A phenylalanine projects from a helix of the target, an aldolase from Alphaproteobacteria, with a leucine and a valine nearby and charged side chains all around. A 78-residue minibinder lays its second and third helices across this site.

Target sequence: MNTFDERKKGFESKYQRDQEVEFKVRANRNKLLAQWAAEILNPENIDEYIKEVRVSDLEKPGDDDIIDKLINDFEKKSVNISKEEIINKIELFESEARSIVSKQS

Starting binder: QEDKMEKLRELFRKLLALASKDEADLRRRLRPMMRIARRAANDNNPDDADFIKQLIEIFEVLLARLKKRRKEEKKKKQ

Folding the sequences together gives this model.
Amino acid sequence: MNTFDERKKGFESKYQRDQEVEFKVRANRNKLLAQWAAEILNPENIDEYIKEVRVSDLEKPGDDDIIDKLINDFEKKSVNISKEEIINKIELFESEARSIVSKQS
Amino acid sequence: QEDKMEKLRELFRKLLALASKDEADLRRRLRPMMRIARRAANDNNPDDADFIKQLIEIFEVLLARLKKRRKEEKKKKQ
């Protein structure tokens, strides 16, 4: 393997590890977000609610699906939590998730 | 943990079989998850073992959701 091939494989390996970090950050963020929502909503099965929130993010890119789910869940319980507050929590929990993931590596 | 990886692979195959053309993004998102899970299984890190269990639970919920969606689609076409 020549030096050019070694650099290409090194770049591809780092790219894959960066993707894994971003996935873990997003998974931890969604878990934190789901826990926060469950504390407010007090569902009968907290663990199942957390799973439902985490799954809501898997089918499409972006945060629209998880935001829409939380808005709907809060509206069903007559909880006055705005979309803006949900977005602020997403930003907060993403920062906390990055701290968690960096300490694991 | 090979038992957990075998379960996760089974769920992955079922999810791929149920994914429709409109859900092509789902396949693209699931494949990296399987790569991450395989790496976690090889590393013997306790945090990674819990991660595989969490993926299994998430995939089970997603599979149930897709099965329900397919049943509803068949009813609408009839």

Every structure and outcome here is a computed prediction, and none has been tested by experiment. Each variant is made from the incumbent, the best design so far, and compared with it. All mutations are in the binder.

## Variant 1: R29K+R69Q

Binder Arg29 touches target Leu58 and hydrogen-bonds to the backbone there and at Asp57, while binder Arg69 forms a salt bridge with target Glu59. The predicted takeaway for R29K+R69Q is that binding deteriorates. The complex cannot be modelled reliably, but lysine offers fewer hydrogen bonds than arginine and glutamine has no charge, so either could be responsible.

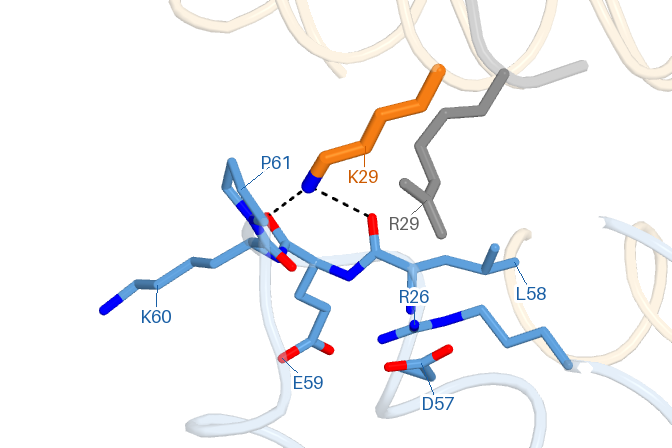
R29K near target Asp57 and Leu58, with the old side chain gray, the new one orange and target residues blue. These views use one predicted model apiece and draw its polar contacts as dashes; the text counts only contacts that most of the models share.

## Variant 2: M33K+K53R

Binder Met33 rests against target Phe23 and Leu58, whereas binder Lys53 has no lasting partner. The computed verdict on M33K+K53R is reduced binding. No dependable arrangement of the two proteins emerges. The likelier cause is Lys33, which would bring a charge into a nonpolar patch.

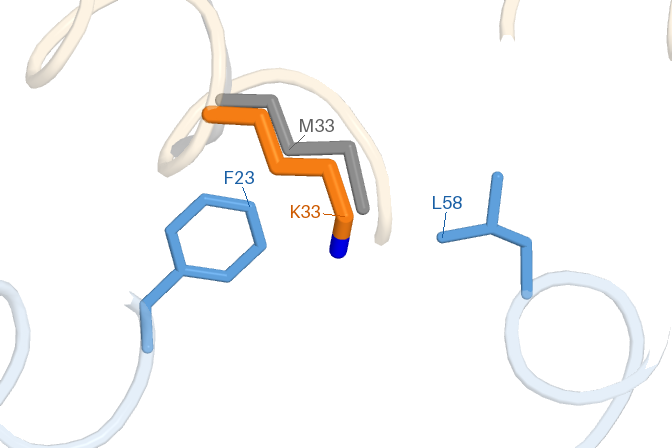
M33K beside target Phe23 and Leu58.

## Variant 3: Q54E

Gln54, on the binder's third helix, hydrogen-bonds to target Arg54. The Q54E variant is expected to bind more tightly than the incumbent, and it is carried forward. Binder Glu54 forms salt bridges with both Lys31 and Arg54 of the target, and binder Arg29 gains contact with target Lys60. Glutamate is nearly the same shape as glutamine, so the benefit probably comes from matching two positive neighbours with a negative charge.

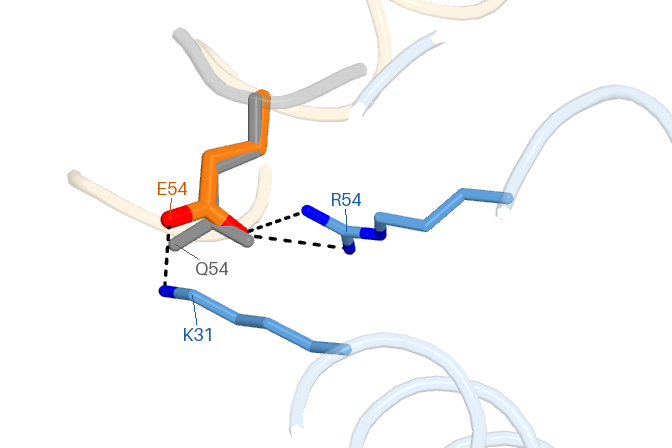
Q54E with target Lys31 and Arg54.

## Variant 4: R29E+R39Q

Binder Arg29 donates hydrogen bonds to the target backbone at Asp57, Leu58 and Lys60, and binder Arg39 pairs with target Glu20. Each also lies near a target arginine. R29E+R39Q is predicted to be a worse binder than the incumbent. Both replacements merely graze the target, although binder Asp25 picks up target Pro61. The lost polar bonds apparently outweigh any relief from repulsion.

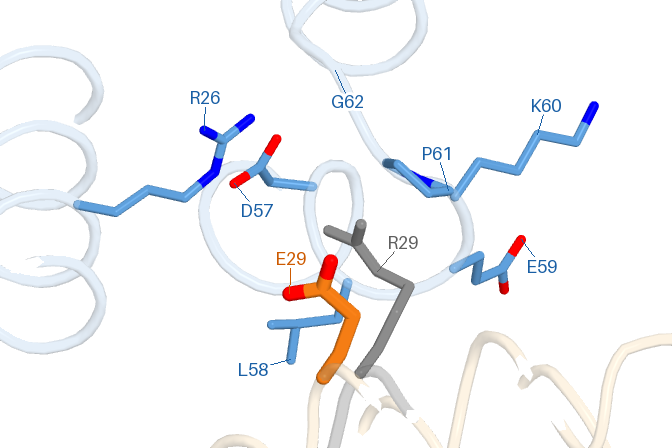
R29E with target Arg26 and the stretch from Asp57 to Gly62.

## Variant 5: D47G

Asp47, on the binder's third helix, lies against target Gln104. If D47G is made, binding is expected to be poorer. Glycine gives up that contact, and binder Arg29 no longer nestles against target Leu58. Glycine also favors helices less, so a looser binder backbone may contribute.

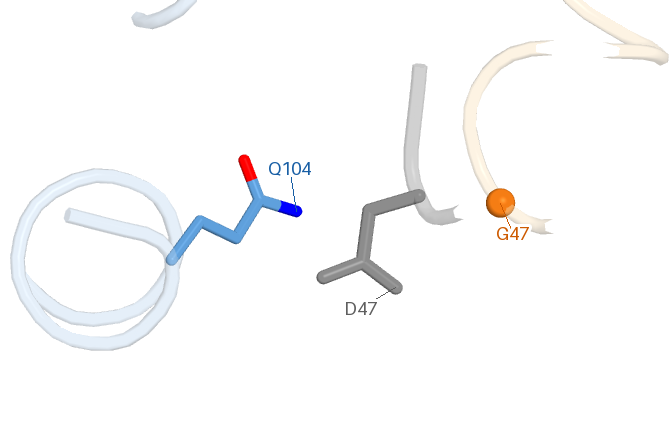
D47G opposite target Gln104.

## Variant 6: M33K+F51T

Binder Met33 and Phe51 approach target Phe23 from different helices. Modelled with the target, M33K+F51T is seemingly a far weaker binder. Its placement is uncertain. A charged lysine and a small polar threonine would presumably make poor cover for an aromatic ring.

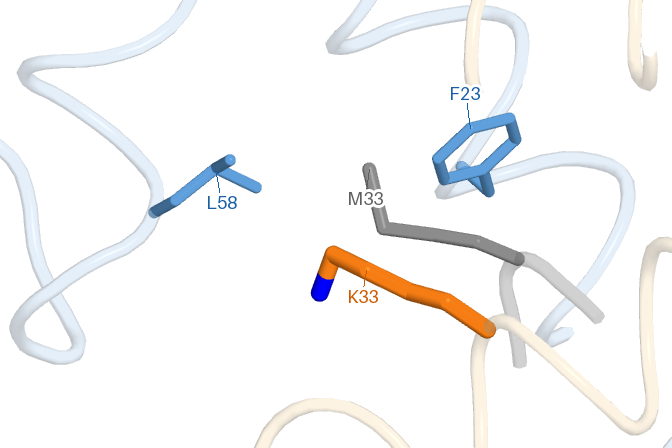
M33K, one mutation of this pair, with target Phe23 and Leu58.

## Variant 7: F51Y+I58F

Binder Phe51 touches target Phe23, and binder Ile58 sits against target Arg54 and Val55. The takeaway for F51Y+I58F is that predicted binding deteriorates sharply. There is no trustworthy complex to inspect. Both mutations add bulk, a hydroxyl in one case and a ring in the other, so crowding at either position is plausible.

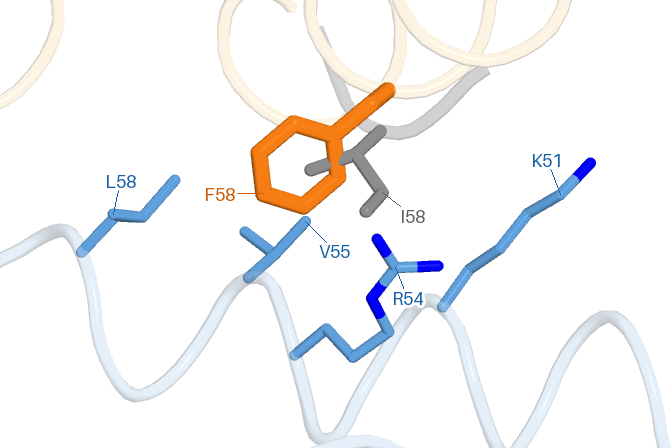
I58F among target Lys51, Arg54, Val55 and Leu58.

## Variant 8: P32H

Pro32, in the binder's second helix, makes no consistent contact with the target. The modelled verdict on P32H is essentially unchanged binding, and the incumbent stays. Histidine reaches target Gln19, and binder Asp25 and Leu26 meet the target loop, but binder Glu23 comes near the like charge of target Glu59. These effects may be minor or may cancel.

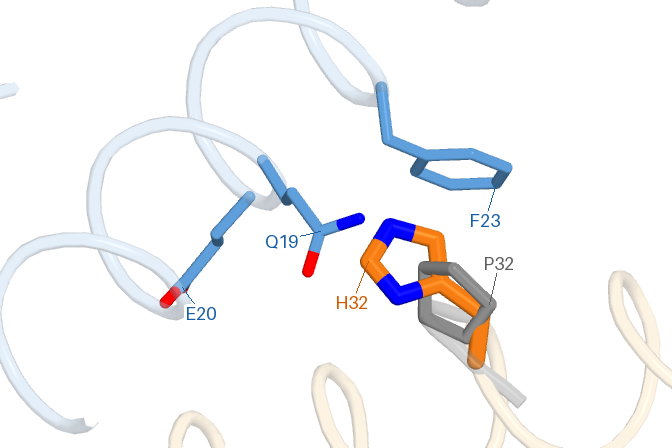
P32H near target Gln19, Glu20 and Phe23.

## Variant 9: L26P+R69L

Binder Leu26 brushes target Leu58, and binder Arg69 pairs with target Glu59. By prediction, L26P+R69L should bind much less tightly than the incumbent. Neither new residue holds a contact, and target Phe23 loses binder Phe51 while gaining Pro32. The missing salt bridge could explain this, as could distortion of the second helix by a proline, which lacks the backbone hydrogen-bond donor.

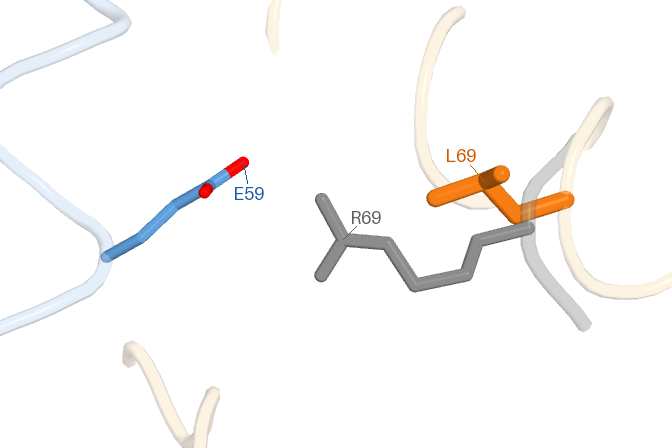
R69L opposite target Glu59.

## Variant 10: M33K+I36D

Binder Met33 and Ile36, one helical turn apart, both touch target Phe23, and Ile36 also meets target Glu20 and Lys24. M33K+I36D is computed to be a far worse binder than the incumbent. No reliable binding geometry is found. Burying two charges against a ring is probably costly, and the aspartate may also repel target Glu20.

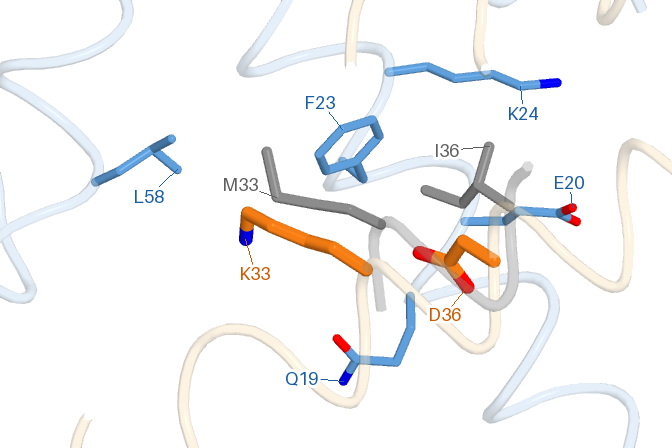
I36D and M33K with target Glu20, Phe23, Lys24 and Leu58.

## Variant 11: D43T+R65K

Binder Asp43 has no regular partner, and binder Arg65 only skims target Val55, Ser56 and Glu59. With D43T+R65K, predicted binding is comparable, and neither mutation is kept. Binder Lys65 forms a salt bridge with target Glu59, and binder Pro32 meets target Gln19. The bridge may add little because binder Arg69 already serves that glutamate.

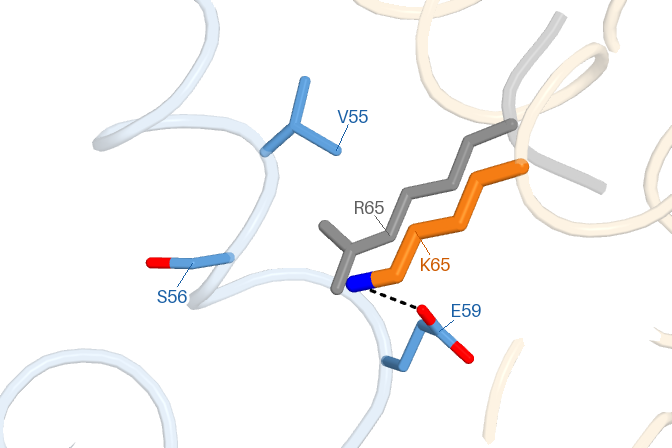
R65K beside target Val55, Ser56 and Glu59.

## Variant 12: E54D+I58K

Binder Glu54 bridges target Lys31 and Arg54, while binder Ile58 leans on target Arg54 and Val55. In the modelled complex, E54D+I58K appears to be a much weaker binder. The shorter aspartate reaches only Arg54. The new lysine still fits against the target but brings its charge close to that same arginine, and binder Val61 loses target Lys51. Lost reach and added repulsion may both contribute.

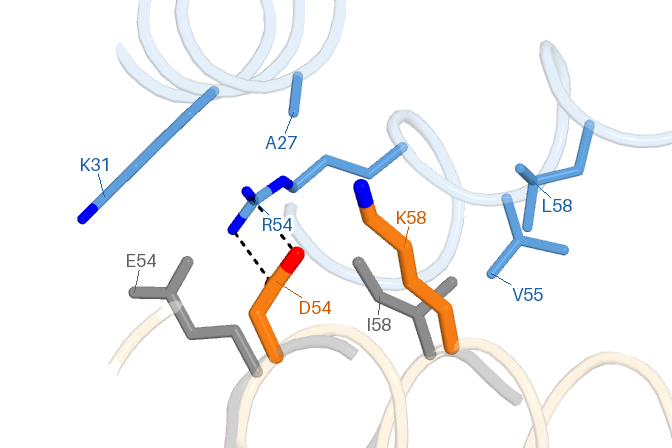
I58K and E54D with target Lys31, Arg54, Val55 and Leu58.

## Variant 13: R69K

Arg69, late in the binder's third helix, forms an ion pair with target Glu59. For R69K, the computed takeaway is that binding deteriorates. Lysine keeps the salt bridge, yet binder Arg29 loses its hydrogen bond to the target backbone at Lys60, and binder Ile36 parts from target Phe23. Charge alone seems insufficient, perhaps because the shorter side chain shifts the binder as it reaches its partner.

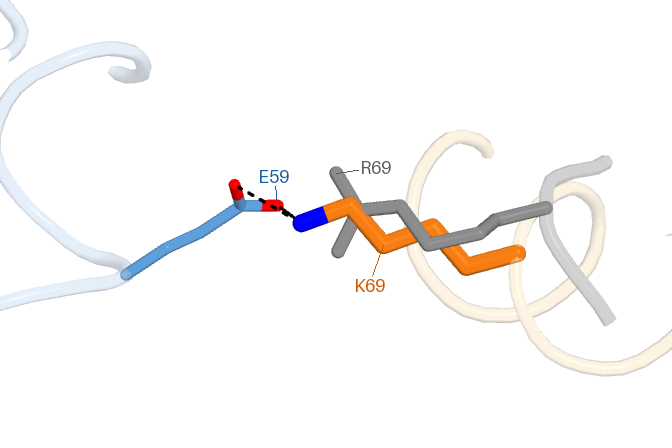
R69K with target Glu59.

## Variant 14: R39L+F51H

Binder Arg39 pairs with target Glu20 close to target Arg17, and binder Phe51 adjoins target Phe23. The predicted verdict on R39L+F51H is greatly reduced binding. The structure is too uncertain to show new contacts. Leucine cannot form the salt bridge, and histidine is smaller and more polar than phenylalanine, so either could be at fault.

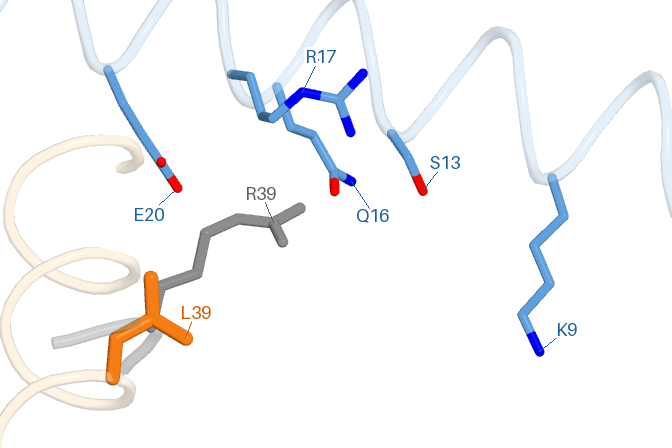
R39L near target Gln16, Arg17 and Glu20.

## Variant 15: E57S+L66A

Binder Glu57 lies along target Lys51 and forms a salt bridge with it, while binder Leu66 just reaches target Glu59. E57S+L66A is expected to bind far less tightly than the incumbent. Serine still touches Lys51, now with a hydrogen bond, and alanine makes no lasting contact. Farther away, binder Asp47 and Asp48 lose target Gln104 and Lys24, respectively, suggesting that the third helix sits differently.

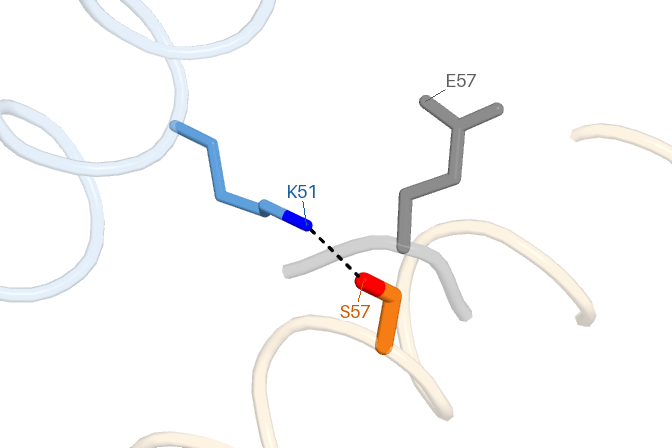
E57S beside target Lys51.

## Variant 16: L26Y+F59Y

Binder Leu26 has only a glancing contact with target Leu58, and binder Phe59 has no stable one. L26Y+F59Y is predicted to be a far better binder than the incumbent, and replaces it. Binder Tyr26 lies against target Glu59, and binder Tyr59 against target Leu58. Binder Pro32 and Arg35 gain target Phe23 and Glu20, respectively. Binder Arg29 trades its backbone bond at target Lys60 for one at Glu59, stops leaning on target Leu58 and moves clear of target Arg26. One or both tyrosines may seat the second helix more favorably.

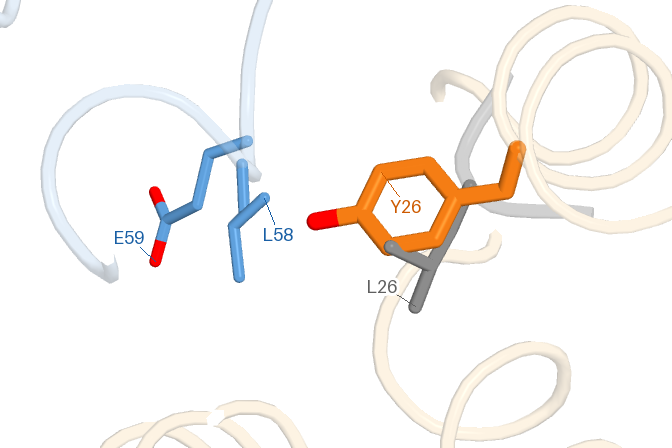
L26Y with target Leu58 and Glu59.

## Variant 17: Y26L+I58L

Binder Tyr26 touches target Glu59, and binder Ile58 meets target Lys51, Arg54 and Val55. If Y26L+I58L is made, binding is expected to be better, and this variant becomes the incumbent. The restored Leu26 only grazes the target. Binder Leu58 keeps the isoleucine's partners, and binder Ile36 gains contact with target Phe23. Leucine's different branching may fit better, though the contacts explain little. Tyr26 is dispensable here, which hints that Tyr59 supplies the preceding gain.

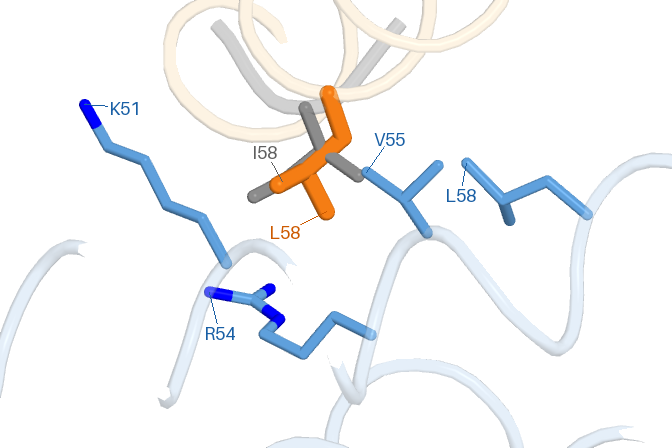
I58L among target Lys51, Arg54, Val55 and Leu58.

## Variant 18: K14A+A40L

Neither Lys14, on the binder's first helix, nor Ala40, on its second, steadily engages the target. Modelled in the complex, K14A+A40L is seemingly no different as a binder, and it is not kept. Binder Leu40 reaches target Lys24. At target Glu59, a backbone hydrogen bond with binder Leu26 replaces the bond from binder Arg29, and the like charge of binder Glu23 draws near. Gains and losses may balance.

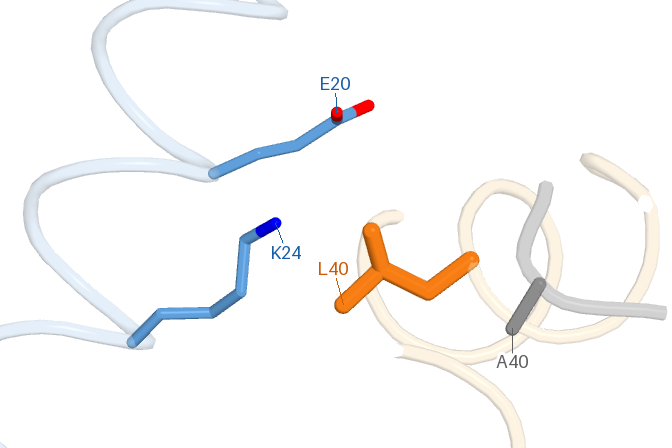
A40L near target Glu20 and Lys24, with the old binder laid onto the new pose.

## What the target asks of a binder

The best design overall is variant 17, which differs from the start by Q54E+I58L+F59Y. It is predicted to bind far better than the starting binder, and its interface is modelled with confidence.

Final binder: QEDKMEKLRELFRKLLALASKDEADLRRRLRPMMRIARRAANDNNPDDADFIKELIELYEVLLARLKKRRKEEKKKKQ

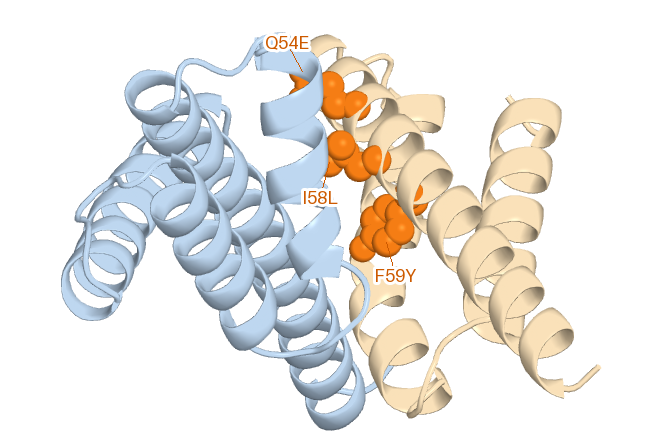
The whole final complex, with the target pale blue, the binder pale orange and the side chains of Q54E+I58L+F59Y as orange spheres.

The predictions favor a nonpolar centre. Binder Pro32, Met33, Ile36, Phe51 and Leu55 surround target Phe23, while binder Leu58, Tyr59, Val61 and Leu62 cover the patch around target Val55 and Leu58. An aliphatic side chain at binder position 58 and tyrosine at 59 appear suitable, although neither position is mutated alone.

Around that centre, they favor complementary charges with enough reach. The clearest cases are binder Glu54, spanning target Lys31 and Arg54, and arginine rather than lysine at binder position 69, facing target Glu59. The best design also keeps Arg29 for the target backbone, Arg39 for target Glu20 and Asp48 for target Lys24.

They disfavor glycine at binder position 47 and, on the evidence of paired mutations, charged or more polar side chains around target Phe23, a ring or a positive charge at binder position 58, and proline at 26. Shortening binder Glu57 and Leu66 together is also costly. Extra contacts at the rim, from binder His32, Leu40 or Lys65, leave predicted binding about where it is.